# Design review: an antibody Fv against a DUF7079 domain protein

The surface covered by this antibody Fv belongs to a DUF7079 domain-containing protein from a plant metagenome. It spans an acidic loop, a largely nonpolar stretch of valine, proline and leucines, and the start of a helix where hydrophobic side chains sit beside accessible backbone groups. All structures and binding effects described here were predicted by computation, and none was measured in a laboratory.

Target sequence: MTPGRLKLWQALSTLFLDTEVGDDDFAYIARVIQETGYSVTDAQSILWGEVYPALVPNLLCVAGEWAGWSDEWLLAHLRVRGRKARRPWGFLAREMEKQWREVLGRLPPGYT

Starting design: VH: EVQLVESGGGLVQPGGSLRLSCAASEFPISRYRMSWVRQAPGKGLEWVSVIDYGGDTKYADSVKGRFTISRDNSKNTLYLQMNSLRAEDTGVYYCARGYYGLFLYWGQGTLVTVSS VL: DIQMTQSPSSLSASVGDRVTITCQASQDIEDALNWYQQKPGKAPKLLIFDVDIQLTGVPSRFSASGSGTDFTFTISSLQPEDIATYYCHQGKNDIQTFGQGTRLEIK

Predicted starting complex, target first:
Amino acid sequence: MTPGRLKLWQALSTLFLDTEVGDDDFAYIARVIQETGYSVTDAQSILWGEVYPALVPNLLCVAGEWAGWSDEWLLAHLRVRGRKARRPWGFLAREMEKQWREVLGRLPPGYT
Amino acid sequence: EVQLVESGGGLVQPGGSLRLSCAASEFPISRYRMSWVRQAPGKGLEWVSVIDYGGDTKYADSVKGRFTISRDNSKNTLYLQMNSLRAEDTGVYYCARGYYGLFLYWGQGTLVTVSS
Amino acid sequence: DIQMTQSPSSLSASVGDRVTITCQASQDIEDALNWYQQKPGKAPKLLIFDVDIQLTGVPSRFSASGSGTDFTFTISSLQPEDIATYYCHQGKNDIQTFGQGTRLEIK
């Protein structure tokens, strides 16, 4: 577990708030990816393999979903995974992938 | 804790009008998809209308042109204006907070009775 | 609009029984299928979404499966507190629909 991974978990978790998410939010997430040094492939694997499986069953367990998740909550519920993960099967994952594509569009050209 | 409280239900004659309110607490209503879902006595659930983050609205065919969903962000309140009411509009009306087509939070409901 | 047809419309079973409810969509909704529980006099409550994702806190005796147009909800060992009406629901588009409901009672 590294401080960079927790920072990325926090940034990716904002996709799960189901609030109006705009250009500033997508740009923020893209900035965190760059600052932490994760590749697109790794950040995507963390989204689908670590963040999604922990947050989705717990949508009712976080008070004030518009306020986000604490570092302590993320550390308690997310698990680091050592292998690549793909988008899960499911309607919700397909809808969230649209937002993920917006984040990718805010990365510099050629960022891998 | 997230709460949704409906009000404004009552007895109304066919052809009449009624405005329902849904007061929200612990979250800003402007940042969520908000829906009305109704249930006729002894019957199942029927989705009625939604308003999204940007104010776009959709309606079930059974209420199009008669019902209008709206919200007042300064009062954190969702509304349903119901015009040209019919007997088949009778039921309990719930407001619900949406999440990608899911209804995670519901109010207690308010009863609308359309009867001569 | 997408029509959702549940079967059966009502069901009576004993504590400990396995209970199965089916739901059929009039067109392919992929995996945008959700299950709600409504106890008498209460608002509905989401139990399972995207076919088989169970919310934390929902008892493990509840499960569901299916895809496309055909879906199944199961209670593996019926408990007295499971008395309710159960609804399937499609959330694929902005115009959403529920099944007509299955009223579950204890013998």

Numbering runs sequentially along each chain and follows no antibody scheme. Binder residues are marked heavy or light, and unmarked residues belong to the target. Each variant was made from, and compared with, the best design up to that point, called the incumbent.

## Heavy CDR1 and light CDR2

The first variant combined heavy F to L at position 27, heavy Y to T at position 32 and light L to Q at position 55. It was predicted to lose much of its affinity for the target. In the starting design, heavy Y32 lay against T19 and W66, heavy F27 grazed W66, and light L55 rested on P57. The variant could not be placed reliably on the target, so its contacts were unknown. Shrinking an aromatic ring to threonine and making a leucine site polar could each have cost nonpolar packing.

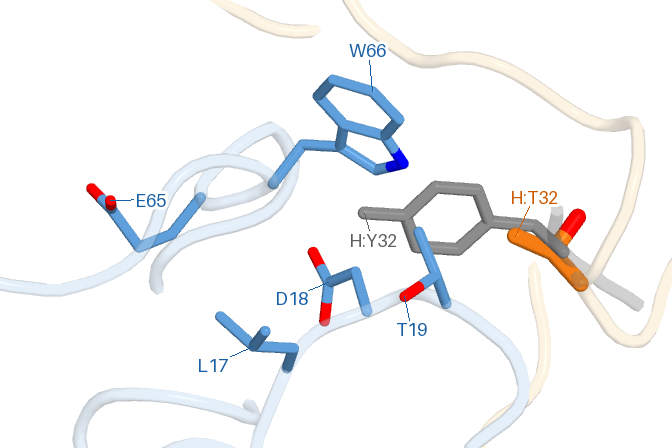
Heavy Y to T at position 32 is shown near T19, E65 and W66, with the old side chain gray, the new one orange and target residues blue. Throughout, dashed lines are the polar contacts of just the one model drawn; the discussion ignores those that don't recur across predictions.

Engineered into the incumbent, heavy Y to N at position 32, light L to F at position 55 and light T to A at position 56 sharply loosened predicted binding. No dependable pose emerged. Besides removing the heavy Y32 ring and enlarging the side chain on P57, this variant deleted the hydroxyl of light T56, which had hydrogen bonded to N58 and the P57 backbone. Alanine cannot make those side-chain bonds, although its share of the loss was not isolated.

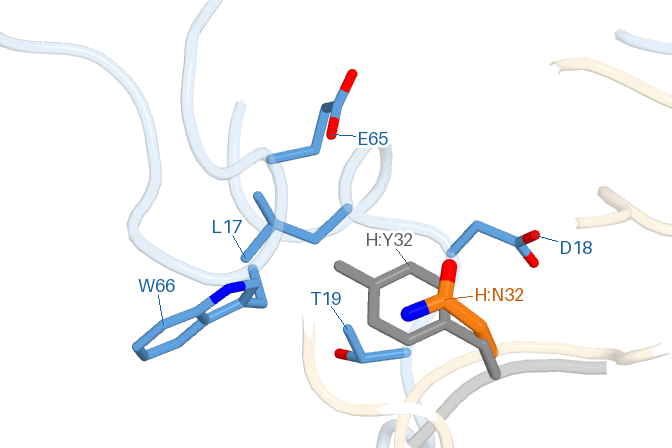
Heavy Y to N at position 32 is overlaid on the incumbent's pose beside T19, E65 and W66.

Computationally, the binder carrying light Q to I at position 54 and light T to F at position 56 bound very unfavorably compared with the incumbent. Light Q54 had only brushed P57, whereas light T56 had engaged the P57–N58 segment through both backbone and side chain. Putting a bulky ring in place of that hydroxyl seemed the likelier cause, but the substitutions came together and the variant's position on the target was uncertain.

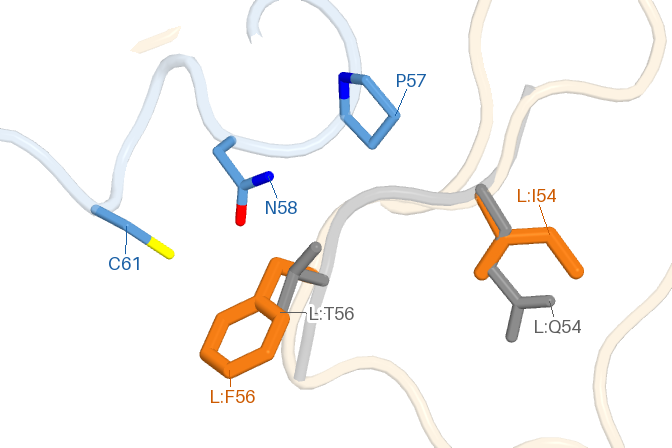
Light Q to I at position 54 and T to F at position 56 are superimposed on the incumbent's pose near P57, N58 and C61.

## Heavy CDR3 and the helix at F91

The variant with heavy Y to N at position 99 was predicted to suffer a large drop in affinity. This CDR3 tyrosine had packed against F16, D18, L59 and L92, with hydrogen bonds from its hydroxyl to the F16 backbone and from its own backbone to D18. With asparagine, no convincing complex formed. Because the substitution stood alone, it marked an important position: asparagine is polar, but probably lacked the reach and ring surface to bridge these segments of the target.

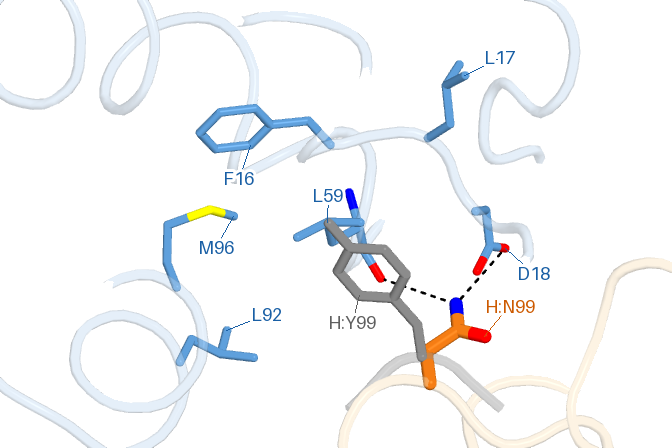
Heavy Y to N at position 99 is shown among F16, D18, L59 and L92.

Introduced together, heavy F to I at position 27 and light D to R at position 50 greatly weakened modelled binding. Heavy F27 had made only marginal contact with W66, but light D50 had sat against G90 and F91 and hydrogen bonded to the backbone of F91 and L92. Aspartate suits the exposed amide groups at the start of a helix, and a long, positive arginine plausibly did not. This remained an inference, since the pair gave no trustworthy pose.

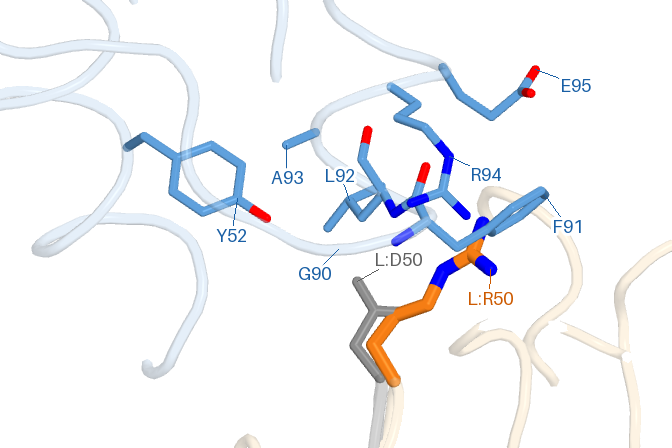
Light D to R at position 50 is laid onto the incumbent's pose beside G90, F91, L92 and R94.

A binder with heavy Y to V at position 99, heavy L to F at position 104 and light F to M at position 49 was computed to bind far less favorably than the incumbent. Heavy L104 had contacted L59 and L60, and the framework residue light F49 had covered V56. The new contacts could not be established. Losing heavy Y99 might have been enough, given the asparagine result, so little could be concluded about the other substitutions.

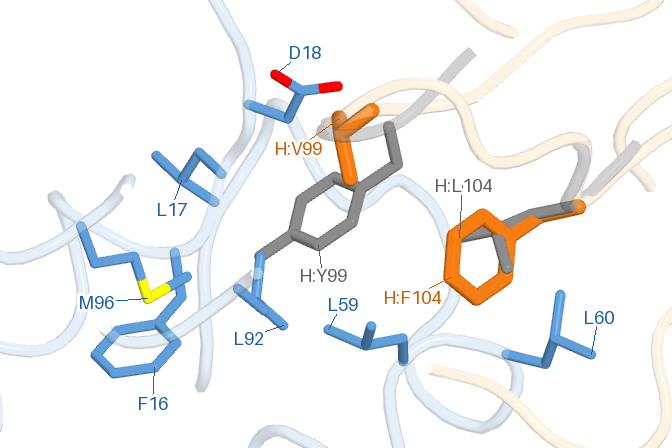
Heavy Y to V at position 99 and L to F at position 104 are overlaid on the incumbent's pose near F16, D18, L59 and L60.

The variant combining heavy R to K at position 31, heavy G to F at position 101 and light D to S at position 31 was predicted to gain affinity. It became the incumbent, carrying all three substitutions forward. Heavy K31 kept the arginine's contact with T19. Heavy F101 packed against F91 and L92, where glycine had made no lasting contact. Light S31 gave up a salt bridge to R94 and a hydrogen bond to the G90 backbone, but retained the bond to the F91 backbone and added packing on W89. Covering more hydrophobic surface was a reasonable explanation, though no single substitution could be credited.

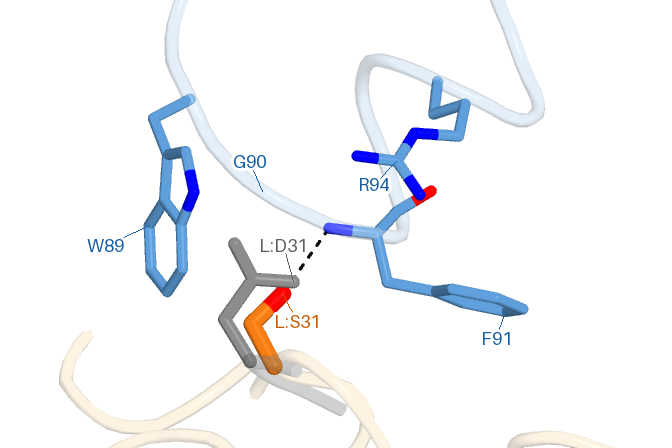
Light D to S at position 31 is shown with W89, G90, F91 and R94.

Built into this incumbent, heavy F to W at position 101 roughly preserved predicted binding and was not retained. Tryptophan met F91 and L92 just as phenylalanine had, suggesting that the patch accepted either ring and offered little more to the larger one. Elsewhere, a backbone hydrogen bond from heavy E26 to W66 and a salt bridge from heavy R97 to E65 disappeared.

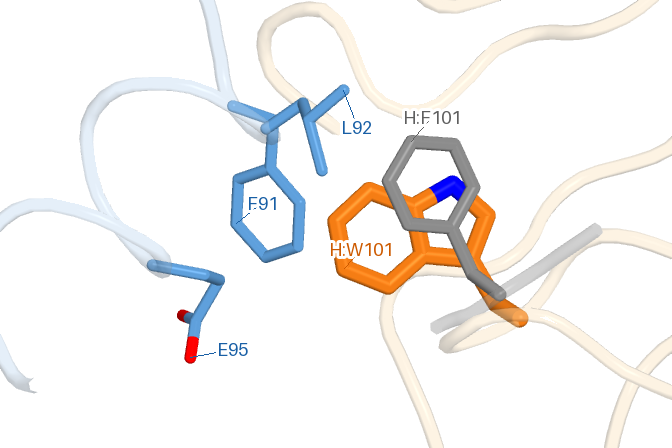
Heavy F to W at position 101 is shown beside F91, L92 and E95.

## Heavy CDR2 and CDR3 along the acidic loop

In the calculations, the binder carrying heavy Y to D at position 53 and light T to L at position 56 bound much less favorably than the incumbent. Heavy Y53 had lain across T19 and E20, while aspartate touched only E20 and put negative charge next to negative charge. Light L56 kept the backbone-to-backbone bond with P57 but lost the bonds made by the threonine hydroxyl. Either change could have hurt. The wider interface also shifted: heavy Y100 gained packing on Q99 and heavy Y105 reached A63 and G64, while heavy L104 left L60 and the heavy E26 and R97 links to W66 and E65 were lost.

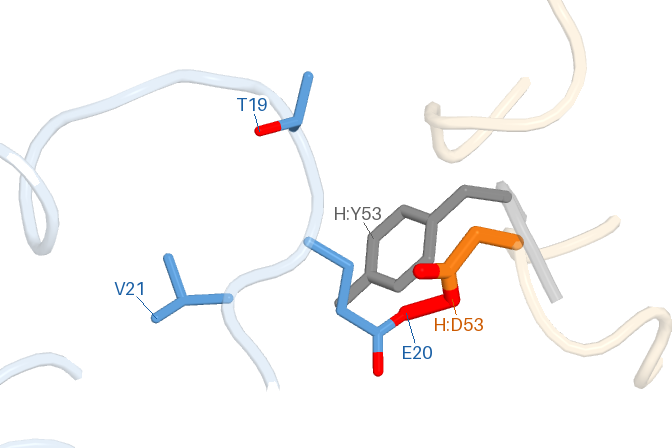
Heavy Y to D at position 53 is shown next to T19, E20 and V21.

The variant with only heavy Y to F at position 53 was expected to keep about the incumbent's affinity, and the incumbent stood. Phenylalanine preserved the packing on T19 and E20, although the salt bridge between heavy R97 and E65 lapsed. The tyrosine hydroxyl therefore appeared dispensable in this background.

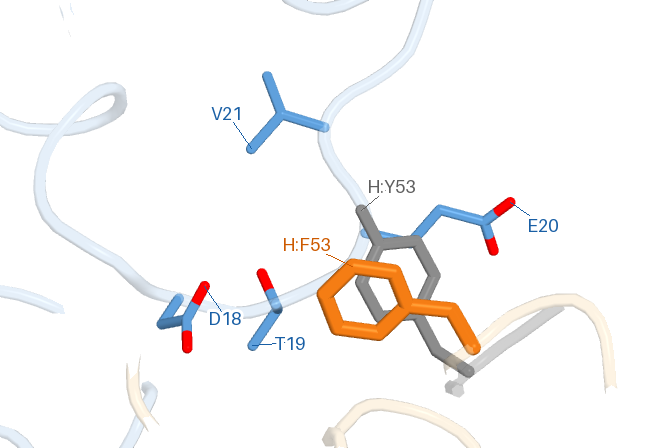
Heavy Y to F at position 53 is shown with D18, T19, E20 and V21.

Engineered into the incumbent, heavy Y to R at position 100 tightened predicted binding and was carried forward. Arginine kept the packing on L92 and M96 and the hydrogen bond to Q99. It gave up contact with E95 and a backbone bond to D18, but formed a hydrogen bond to the L15 backbone. A long, flexible donor apparently suited this site. Its positive charge may also have complemented the acidic surroundings, although it formed no salt bridge. The gain came despite losing the heavy E26 and R97 links to W66 and E65, which suggested that neither was essential.

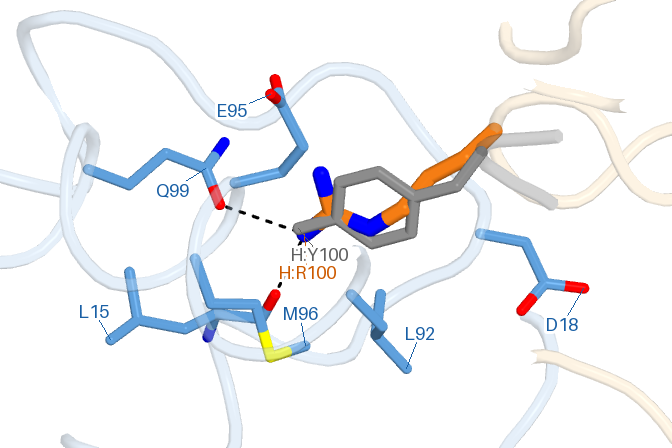
Heavy Y to R at position 100 is shown among L15, D18, L92, M96 and Q99.

Computationally, the binder with heavy Y to L at position 99, heavy R to N at position 100 and light L to R at position 55 bound far more weakly than the new incumbent. Its arrangement on the target was unresolved. Leucine could not reproduce the bond from the heavy Y99 hydroxyl to the F16 backbone, and asparagine was probably too short to span L15 and Q99. Light R55 also brought a charge to a position that had lightly touched the nonpolar V56, P57 and L60. Their separate costs were unknown.

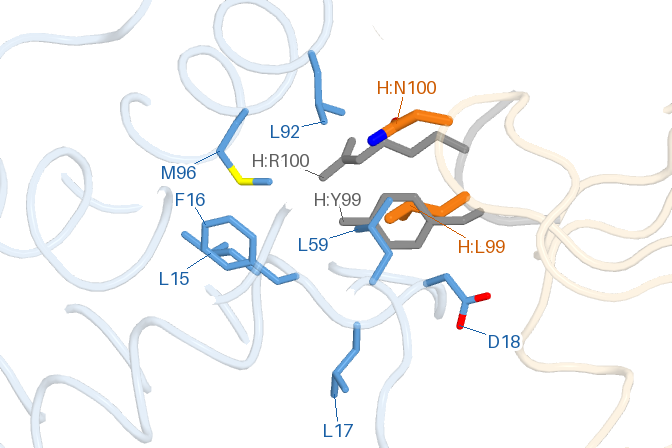
Heavy Y to L at position 99 and R to N at position 100 are shown near L15, F16, D18, L59 and M96.

The variant pairing heavy Y to F at position 53 with light V to A at position 51 was predicted to gain affinity, and both substitutions entered the incumbent. Heavy F53 still lay on T19 and E20, but lacked the hydrogen bond that tyrosine made to the D18 backbone in this background. Light position 51 had no persistent target contact before or after, and its neighbor, light D50, lost packing on F91. These contacts did not explain the gain. Phenylalanine alone had been neutral earlier, which hinted at an indirect effect of the alanine, but heavy R100 had arrived in between.

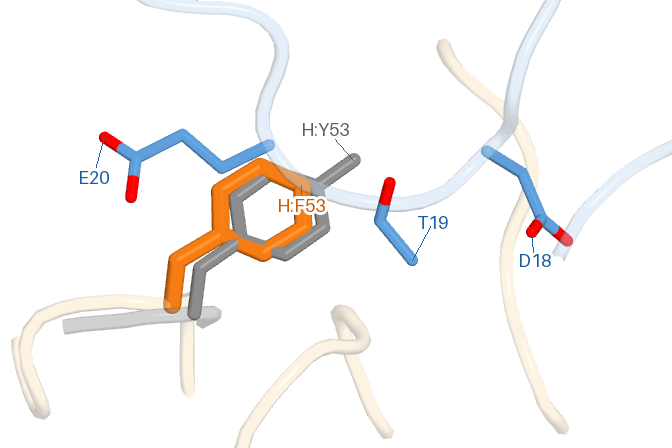
Heavy Y to F at position 53 is shown beside D18, T19 and E20.

## The P57 edge and the base of heavy CDR3

Placed in the incumbent, heavy E to Y at position 26, heavy F to V at position 53 and light T to V at position 56 loosened modelled binding. Heavy Y26 merely skimmed W66, where glutamate had held no steady contact. Heavy V53 touched E20 but no longer T19. Light V56, close to threonine in shape, packed on P57 and N58 and kept its backbone bond, yet lost the side-chain hydrogen bonds. The missing ring, the missing hydroxyl or both were the likely cause.

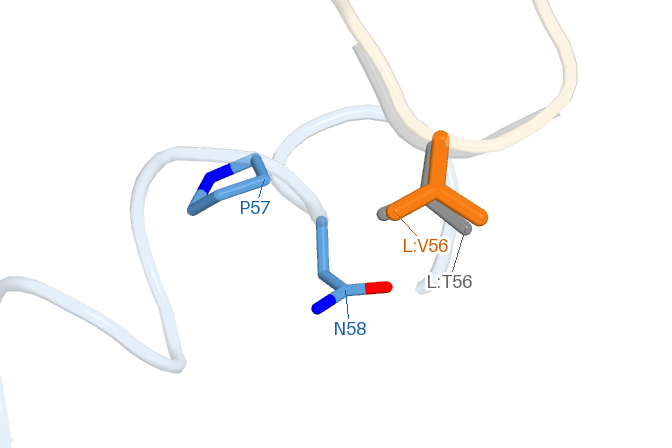
Light T to V at position 56 is shown with P57 and N58.

The binder carrying heavy G to V at position 98 and light Q to R at position 54 was computed to bind comparably to the incumbent, and neither substitution was kept. Before and after, heavy position 98 only grazed D18 and light position 54 only grazed P57. The larger side chains seemed to be accommodated without adding useful contact.

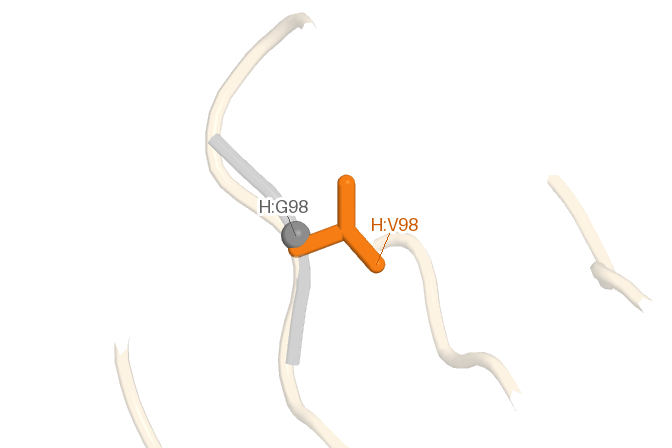
Heavy G to V at position 98 is shown, with no target residue near enough to be drawn.

## The interface as a whole

The best design carried heavy K31, F53, R100 and F101 with light S31 and A51. It was predicted to bind far better than the starting design, and its interface was modelled with confidence.

Final design: VH: EVQLVESGGGLVQPGGSLRLSCAASEFPISKYRMSWVRQAPGKGLEWVSVIDFGGDTKYADSVKGRFTISRDNSKNTLYLQMNSLRAEDTGVYYCARGYRFLFLYWGQGTLVTVSS VL: DIQMTQSPSSLSASVGDRVTITCQASQDIESALNWYQQKPGKAPKLLIFDADIQLTGVPSRFSASGSGTDFTFTISSLQPEDIATYYCHQGKNDIQTFGQGTRLEIK

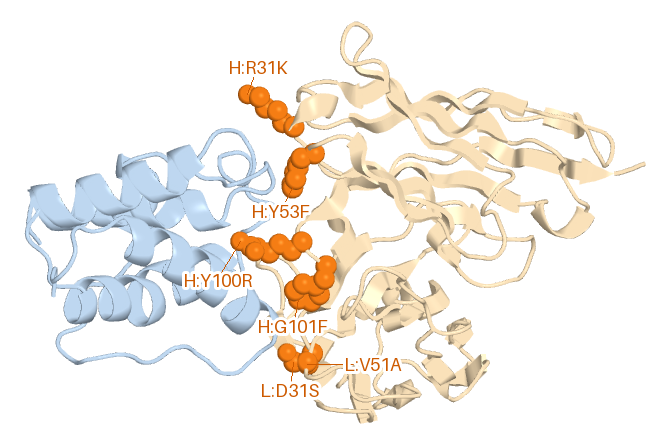
The whole final complex is shown with the target pale blue, the binder pale orange and the side chains that differ from the start as orange spheres.

The predictions favored an interface centered on heavy CDR3: tyrosine at position 99 to bond to the F16 backbone and pack toward L59, arginine at 100 to link L15 and Q99, and an aromatic ring at 101 over F91 and L92. Aromatic residues at heavy 32 and 53 covered the loop around T19. On the light chain, the favored designs kept small polar groups against the target backbone, with S31 and D50 at the start of the F91 helix and T56 at P57 and N58.

The evidence was most direct for heavy positions 99 and 100, and came largely from combined substitutions elsewhere. Within that limit, the predictions argued against replacing heavy Y99, shrinking the rings at heavy 32 or 53, placing an acid beside E20, reversing the charge of light D50, or removing the hydroxyl of light T56.